Biochemist: The target is a PKD domain-containing protein from an unclassified Flavobacterium, possibly just one domain, and the binder is a nanobody.

Target sequence: MKKIATFIILGVVFFMTNSCGKDVEESIIDCLGETALASVKYAADPANPKKINFTYQYDGKGTLHSVKWTFGDGKTETVNGNTVSHIYETAGGYSAEGDAVVSINKSQCTLIHKKGVTVE

Starting design: EVQLAESGGGLVEPGGSLRLSCAASGRTSNILAMGWGRQAPGKQRELVATITIDGSIRYVDSVKGRFTISRDNAKNTVYLQMNSLKPEDTAVYYCNAASLISTNVYKVSWGQGTQVTVSS

Predicted structure:
Amino acid sequence: MKKIATFIILGVVFFMTNSCGKDVEESIIDCLGETALASVKYAADPANPKKINFTYQYDGKGTLHSVKWTFGDGKTETVNGNTVSHIYETAGGYSAEGDAVVSINKSQCTLIHKKGVTVE
Amino acid sequence: EVQLAESGGGLVEPGGSLRLSCAASGRTSNILAMGWGRQAPGKQRELVATITIDGSIRYVDSVKGRFTISRDNAKNTVYLQMNSLKPEDTAVYYCNAASLISTNVYKVSWGQGTQVTVSS
């Protein structure tokens, strides 16, 4: 049992390392391709110019699961959809970031997109 | 995090050449691929060229034979040599990088972009 299990474990590791190079390359190219189909958009709320409504737009073939937002004012929020609203305390320029978790085939990608935000 | 800095964009006449550069800094040890995407006005962003850590290269069909991606391993820098430029190559060109986070989990980052304008 232990000798057989050791050979099976070594055999699996050997095949996985030989296959992982090609599978990893294919996954990376898939993730890079899907990133090209994603962007961050925003609009100020009509009633409150310090409230910004963000949309992580994803037009790719994968499935978007969540977006981690970093608003550039030191605050973050993770949502299970593609939109979030955030109220900035102070007018100014901010660099907002959306980190979307997307599954593509057997891979999971975190697709990072930034957007400069002017808050009035 | 990975920071990407593009340079080399500009205005060029049809048939001309430009060389774009992208330097990666920050947490670069897990970068497995770097490349270039572009976005023309009113169009979706598209992947243009990709180079993986083990040297595999891919291009979008519209630039094959005209564009060459290369990498300086020592500097974590990729280049895009763009020859025989056409007005349809006018776009904002973005550097991208894909990093391994954990098994089958990849993080893709994009730069701020550099404008390339090919005058008609």

How does the nanobody sit?

Structural biologist: Its CDR3 pairs with a target strand: binder Asn104, Tyr106 and Val108 make backbone hydrogen bonds along target Gln108, Thr110 and Ile112. Binder Leu47, Thr50, Asn96 and Ala98 gather around Leu32 in the target's helical stretch, while framework Trp110 rests against target Thr35, Ala36 and His113. All structures and binding effects here come from computation rather than measurement.

Biochemist: What do p.Leu32Ile and p.Ser56Asn do together? The binder's Leu32, in CDR1, touches target Ile28, and CDR2 Ser56 hydrogen-bonds to target Glu25.

Structural biologist: Computed binding is about level, so the baseline stays. Both new residues keep those partners, which may explain why these conservative changes matter little.

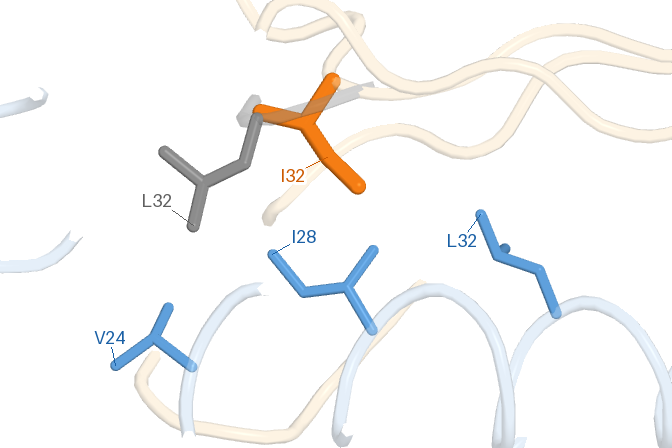
Binder p.Leu32Ile, with the old side chain gray, the new one orange, and target Val24, Ile28 and Leu32 blue. Each close-up shows one of several predicted models, with close polar atoms joined by dashes; the discussion ignores those that don't recur across predictions.

Biochemist: And p.Lys107His? This CDR3 lysine lies against target Thr110 and Ile112.

Structural biologist: The candidate ranks about the same and is not kept. Histidine retains both contacts and hydrogen-bonds to Thr110, but binder Ser56 loses its bond to target Glu25, perhaps offsetting that.

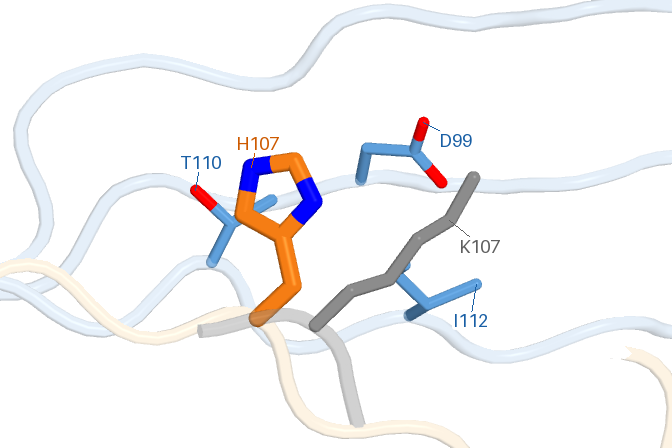
Binder p.Lys107His with target Asp99, Thr110 and Ile112.

Biochemist: CDR3 Ala98 touches target Leu32. What about p.Ala98Gly?

Structural biologist: The modelled interface improves, and this becomes the baseline. Glycine only grazes target Ile28 and Leu32, so contacts don't explain the gain; added backbone freedom is one possibility.

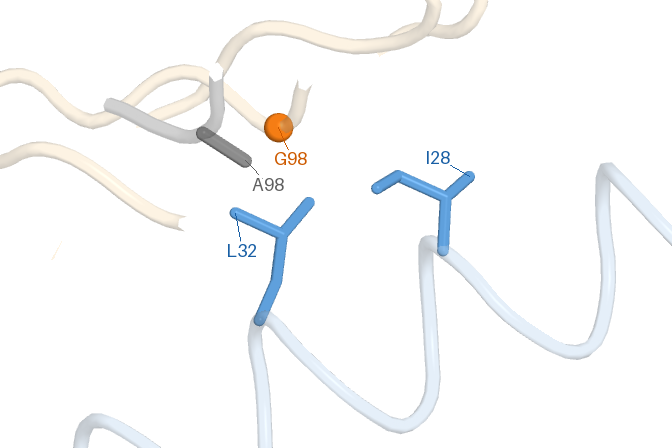
Binder p.Ala98Gly with target Ile28 and Leu32.

Biochemist: What happens with p.Leu100Pro, at a CDR3 position without a lasting target contact?

Structural biologist: Computed binding goes down, so leucine stays. Proline finds no steady partner either. Its ring restricts the backbone, which might disfavor the loop's bound shape.

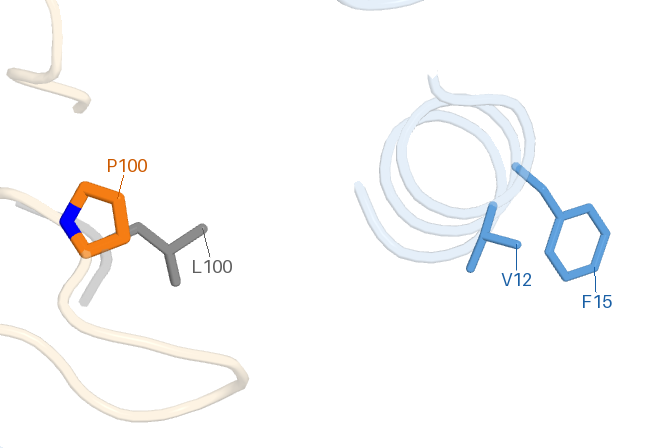
Binder p.Leu100Pro with target Val12 and Phe15.

Biochemist: CDR3 Asn104 pairs its backbone with target Gln108. How does p.Asn104Ile fare?

Structural biologist: It is predicted to weaken binding greatly and is dropped. The backbone bond survives, leaving no explanation in the contacts. Asparagine readily adopts turn conformations that a beta-branched residue resists, which could matter here.

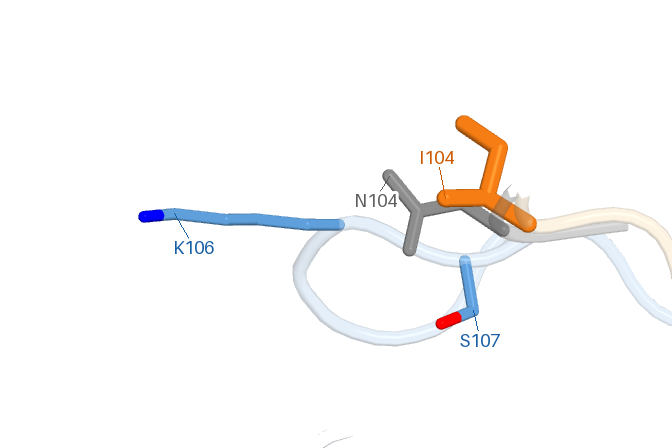
Binder p.Asn104Ile with target Lys106 and Ser107.

Biochemist: In the baseline, CDR2 Thr52 touches target Glu25 and Ile29. What does p.Thr52Trp do?

Structural biologist: It ranks worse, and threonine stays. Tryptophan touches the same pair, while binder Val108 loses target Thr35 and binder Trp110 gains target Leu32. The extra bulk may shift how the nanobody sits.

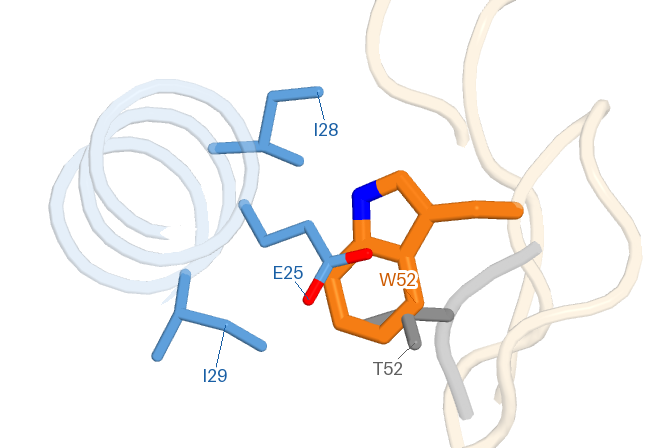
Binder p.Thr52Trp with target Glu25, Ile28 and Ile29.

Biochemist: How about p.Ser99Glu with p.Val105Asn, both in CDR3? The serine just brushes target Ile28, and the valine target Gln108.

Structural biologist: Together they are predicted to stabilize the complex, and both join the baseline. Contacts remain faint, with the asparagine also skimming target Thr110, so they don't account for the gain. Polar side chains may suit these peripheral positions, but neither change can be credited alone.

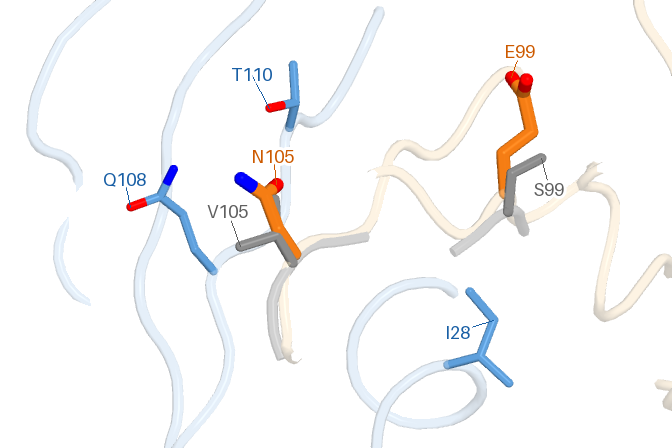
Binder p.Val105Asn and p.Ser99Glu with target Ile28, Gln108 and Thr110.

Biochemist: What does p.Lys107His do on this baseline, where the lysine still touches target Thr110 and Ile112?

Structural biologist: Computed binding is essentially unchanged, and lysine stays. Histidine covers the same residues, suggesting that either side chain can lie across this strand.

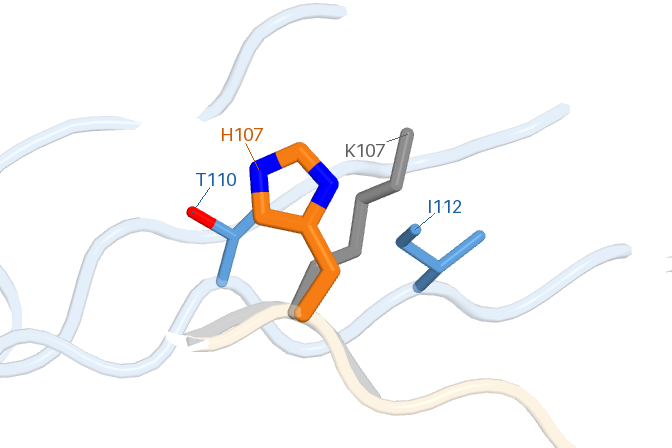
Binder p.Lys107His with target Thr110 and Ile112.

Biochemist: What about p.Tyr106Leu with p.Val108Arg? Besides pairing with the strand, binder Tyr106 touches target Val24, Ser27, Ile28, Cys31 and Ser107, and binder Val108 touches target Cys31, Leu32, Thr35 and Leu111.

Structural biologist: This candidate ranks far worse and is discarded. The prediction cannot place it reliably, so its contacts are unknown. A long, charged arginine plausibly fits poorly in the valine's largely nonpolar site, though losing the tyrosine may also contribute.

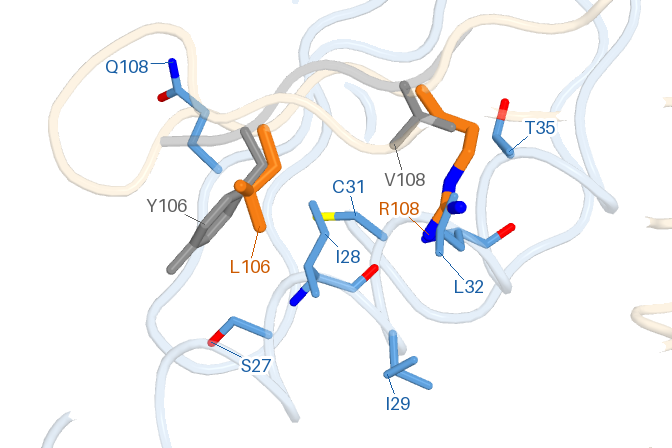
Binder p.Tyr106Leu and p.Val108Arg, laid onto the baseline's pose, with target Ser27, Ile28, Ile29, Cys31, Leu32, Thr35 and Gln108.

Biochemist: And p.Asn104Gln with p.Tyr106Phe? Both old residues bond to the target strand's backbone, and the tyrosine also reaches the helix.

Structural biologist: The modelled interface deteriorates, so neither is kept. Phenylalanine preserves the tyrosine's contacts, and glutamine even adds a hydrogen bond to target Ser107. The contacts therefore don't explain the loss, which could come from either change.

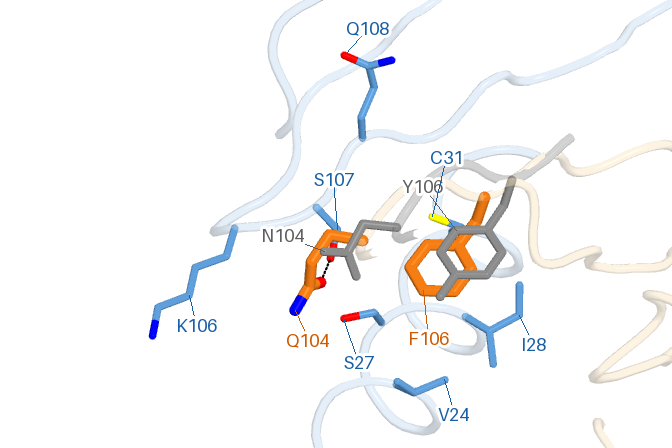
Binder p.Tyr106Phe and p.Asn104Gln with target Val24, Ser27, Ile28, Cys31, Lys106, Ser107 and Gln108.

Biochemist: CDR2 Arg58 leans on target Ile29. What if p.Arg58Ser accompanies p.Tyr106Ala, at that tyrosine between helix and strand?

Structural biologist: Computed binding goes down sharply, and the baseline stands. Serine has no steady target contact. Alanine keeps the backbone bonds and touches target Ile28 and Cys31, but loses Val24, Ser27 and Ser107. Reduced packing at either or both positions is the likely cost.

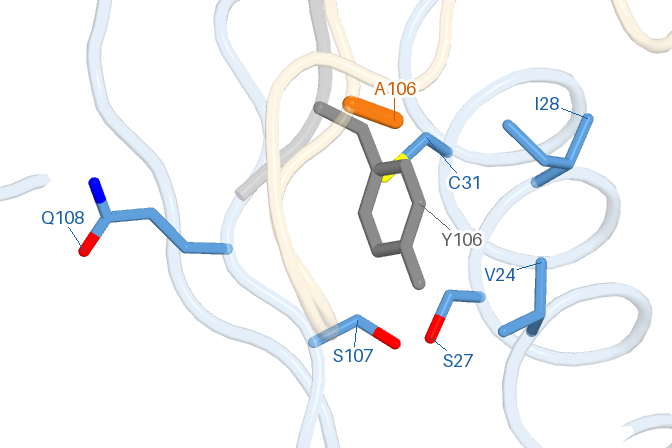
Binder p.Tyr106Ala with target Val24, Ser27, Ile28, Cys31, Ser107 and Gln108.

Biochemist: What does p.Tyr106Val do alone, starting from those same tyrosine contacts?

Structural biologist: It is predicted to destabilize the complex, so tyrosine stays. Valine maintains the strand pairing and touches target Ser27, Ile28 and Cys31, but misses Val24 and Ser107. This isolated change suggests that the larger side chain contributes something the backbone bonds cannot replace.

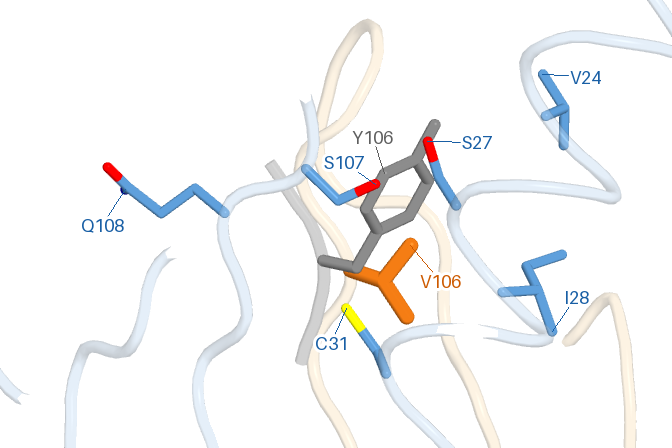
Binder p.Tyr106Val with target Val24, Ser27, Ile28, Cys31, Ser107 and Gln108.

Biochemist: In CDR3, Asn105 skims target Gln108 and Thr110, and Ser109 grazes target Ile112. How do p.Asn105Gly and p.Ser109Glu fare?

Structural biologist: The modelled interface deteriorates markedly, and both are dropped. Glycine only brushes Gln108, and glutamate settles against Ile112, while binder Trp110 loses a hydrogen bond to target Thr35. A looser backbone or a charge beside a nonpolar residue could be responsible.

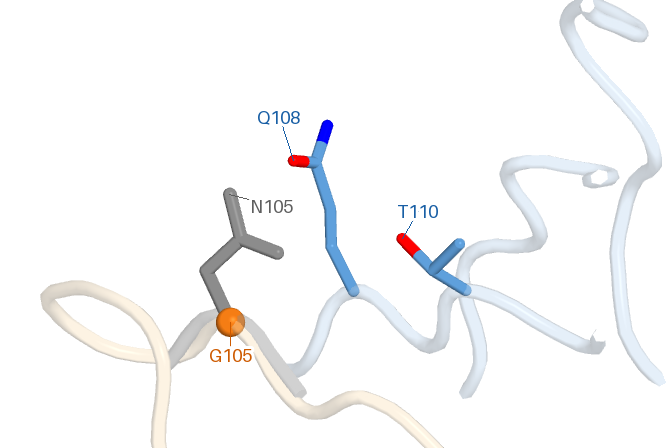
Binder p.Asn105Gly with target Gln108 and Thr110.

Biochemist: What about p.Ser56Thr with p.Gly98Leu? Binder Ser56 hydrogen-bonds to target Glu25, and binder Gly98 scarcely reaches target Ile28 and Leu32.

Structural biologist: Computed binding goes up substantially, making this the baseline. Leucine packs against both Ile28 and Leu32, while threonine gives up the hydrogen bond and only brushes Glu25. Covering that hydrophobic patch is a plausible reason, though the changes aren't separated. Since glycine outranks alanine at binder position 98, size alone cannot be the rule.

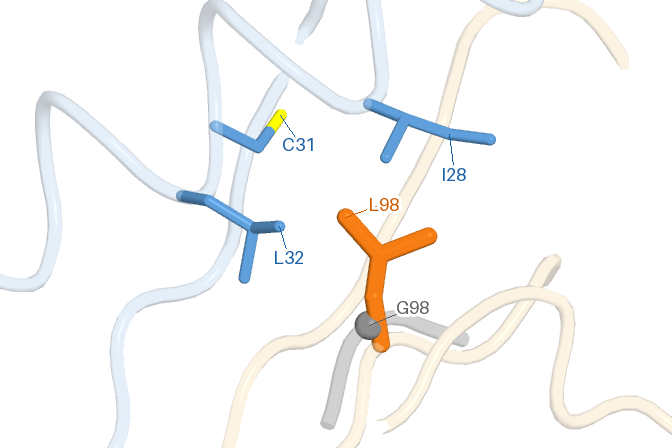
Binder p.Gly98Leu with target Ile28, Cys31 and Leu32.

Biochemist: Binder Arg58 now forms a salt bridge with target Glu25 besides touching Ile29, and binder Asn105 grazes target Gln108. What do p.Arg58Tyr and p.Asn105Gly do?

Structural biologist: The pair ranks worse and is not kept. Tyrosine retains Ile29 but loses the salt bridge, and glycine still grazes Gln108. The missing charge may matter, although glycine could contribute too.

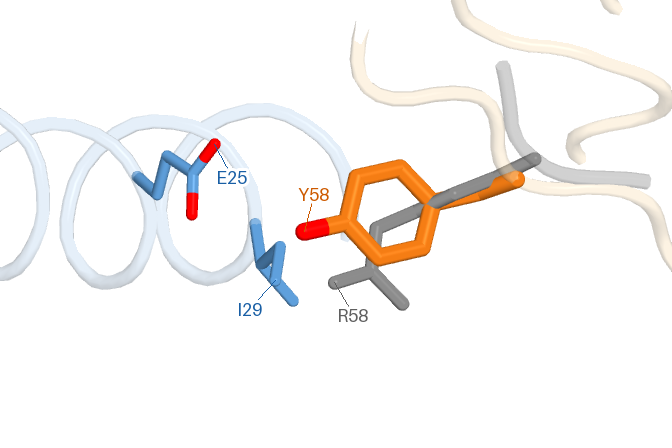
Binder p.Arg58Tyr with target Glu25 and Ile29.

Biochemist: And p.Leu32Asp with p.Ser109Lys? The binder's Leu32 lightly touches target Val24 and Ile28, and its Ser109 now rests on target Ile112.

Structural biologist: They are predicted to weaken binding severely, so the baseline holds. Aspartate skims Ile28 and lysine lies on Ile112, while binder Tyr106 trades target Ser107 for Ile28. Both changes put charge beside nonpolar side chains, where shedding water is probably costly, but their effects can't be separated.

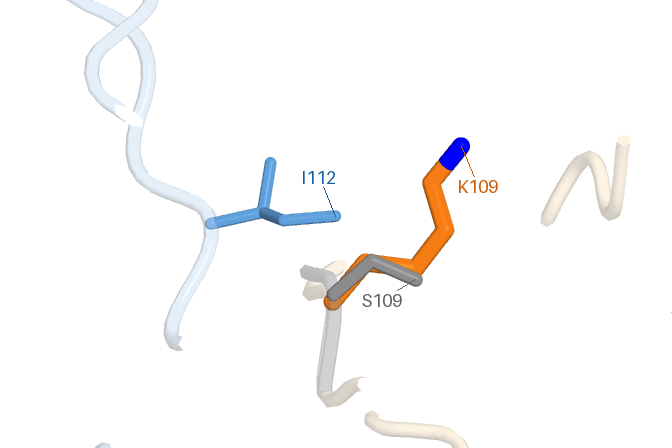
Binder p.Ser109Lys with target Ile112.

Biochemist: What about p.Arg58Tyr alone, given the arginine's contacts with target Glu25 and Ile29?

Structural biologist: Computed binding goes down, and arginine stays. Here tyrosine holds no lasting target contact, supporting the inference that a long, positive side chain suits this spot.

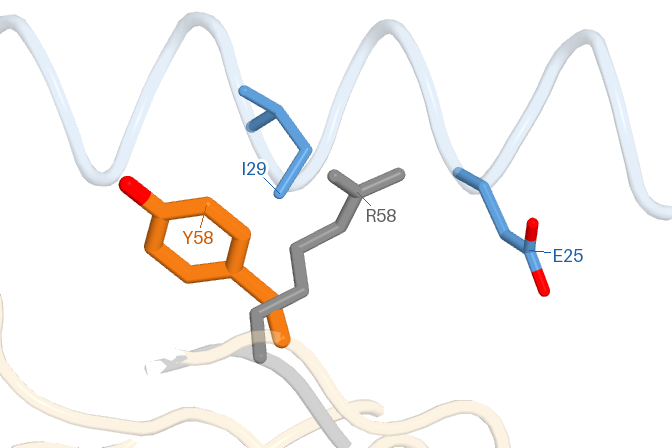
Binder p.Arg58Tyr beside target Glu25 and Ile29.

Biochemist: Which design ranks best overall?

Structural biologist: The one carrying p.Ser56Thr, p.Ala98Leu, p.Ser99Glu and p.Val105Asn relative to the start. It ranks far better than the starting design, and its interface is predicted with confidence.

Final design: EVQLAESGGGLVEPGGSLRLSCAASGRTSNILAMGWGRQAPGKQRELVATITIDGTIRYVDSVKGRFTISRDNAKNTVYLQMNSLKPEDTAVYYCNALELISTNNYKVSWGQGTQVTVSS

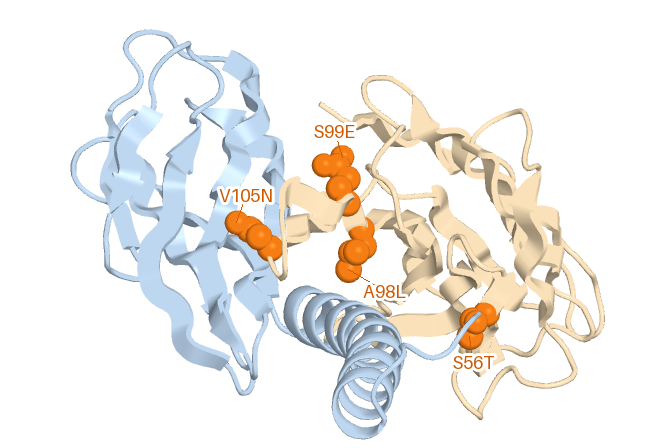
The whole final complex, with the target pale blue, the binder pale orange, and side chains that differ from the start as orange spheres.

Biochemist: So what does this target want from a binder?

Structural biologist: The predictions favor a CDR3 that pairs with the target strand from Gln108 to Ile112 while packing against the helical stretch. On the binder, that means asparagine at 104, a large aromatic tyrosine at 106 and a compact, nonpolar valine at 108, with Trp110 alongside. Position 107 accepts lysine or histidine.

At the helix, they favor binder Arg58 pairing with target Glu25, and binder Leu98 covering target Ile28 and Leu32, beside binder Leu47, Thr50 and Thr52. The evidence for binder Leu98 comes jointly with Thr56, just as that for polar Glu99 comes with Asn105.

They disfavor proline at binder position 100, isoleucine at 104, tryptophan at 52, tyrosine at 58 and small side chains at 106. Charges at binder positions 32, 108 and 109, and glycine at 105, also look unfavorable, though only from paired changes.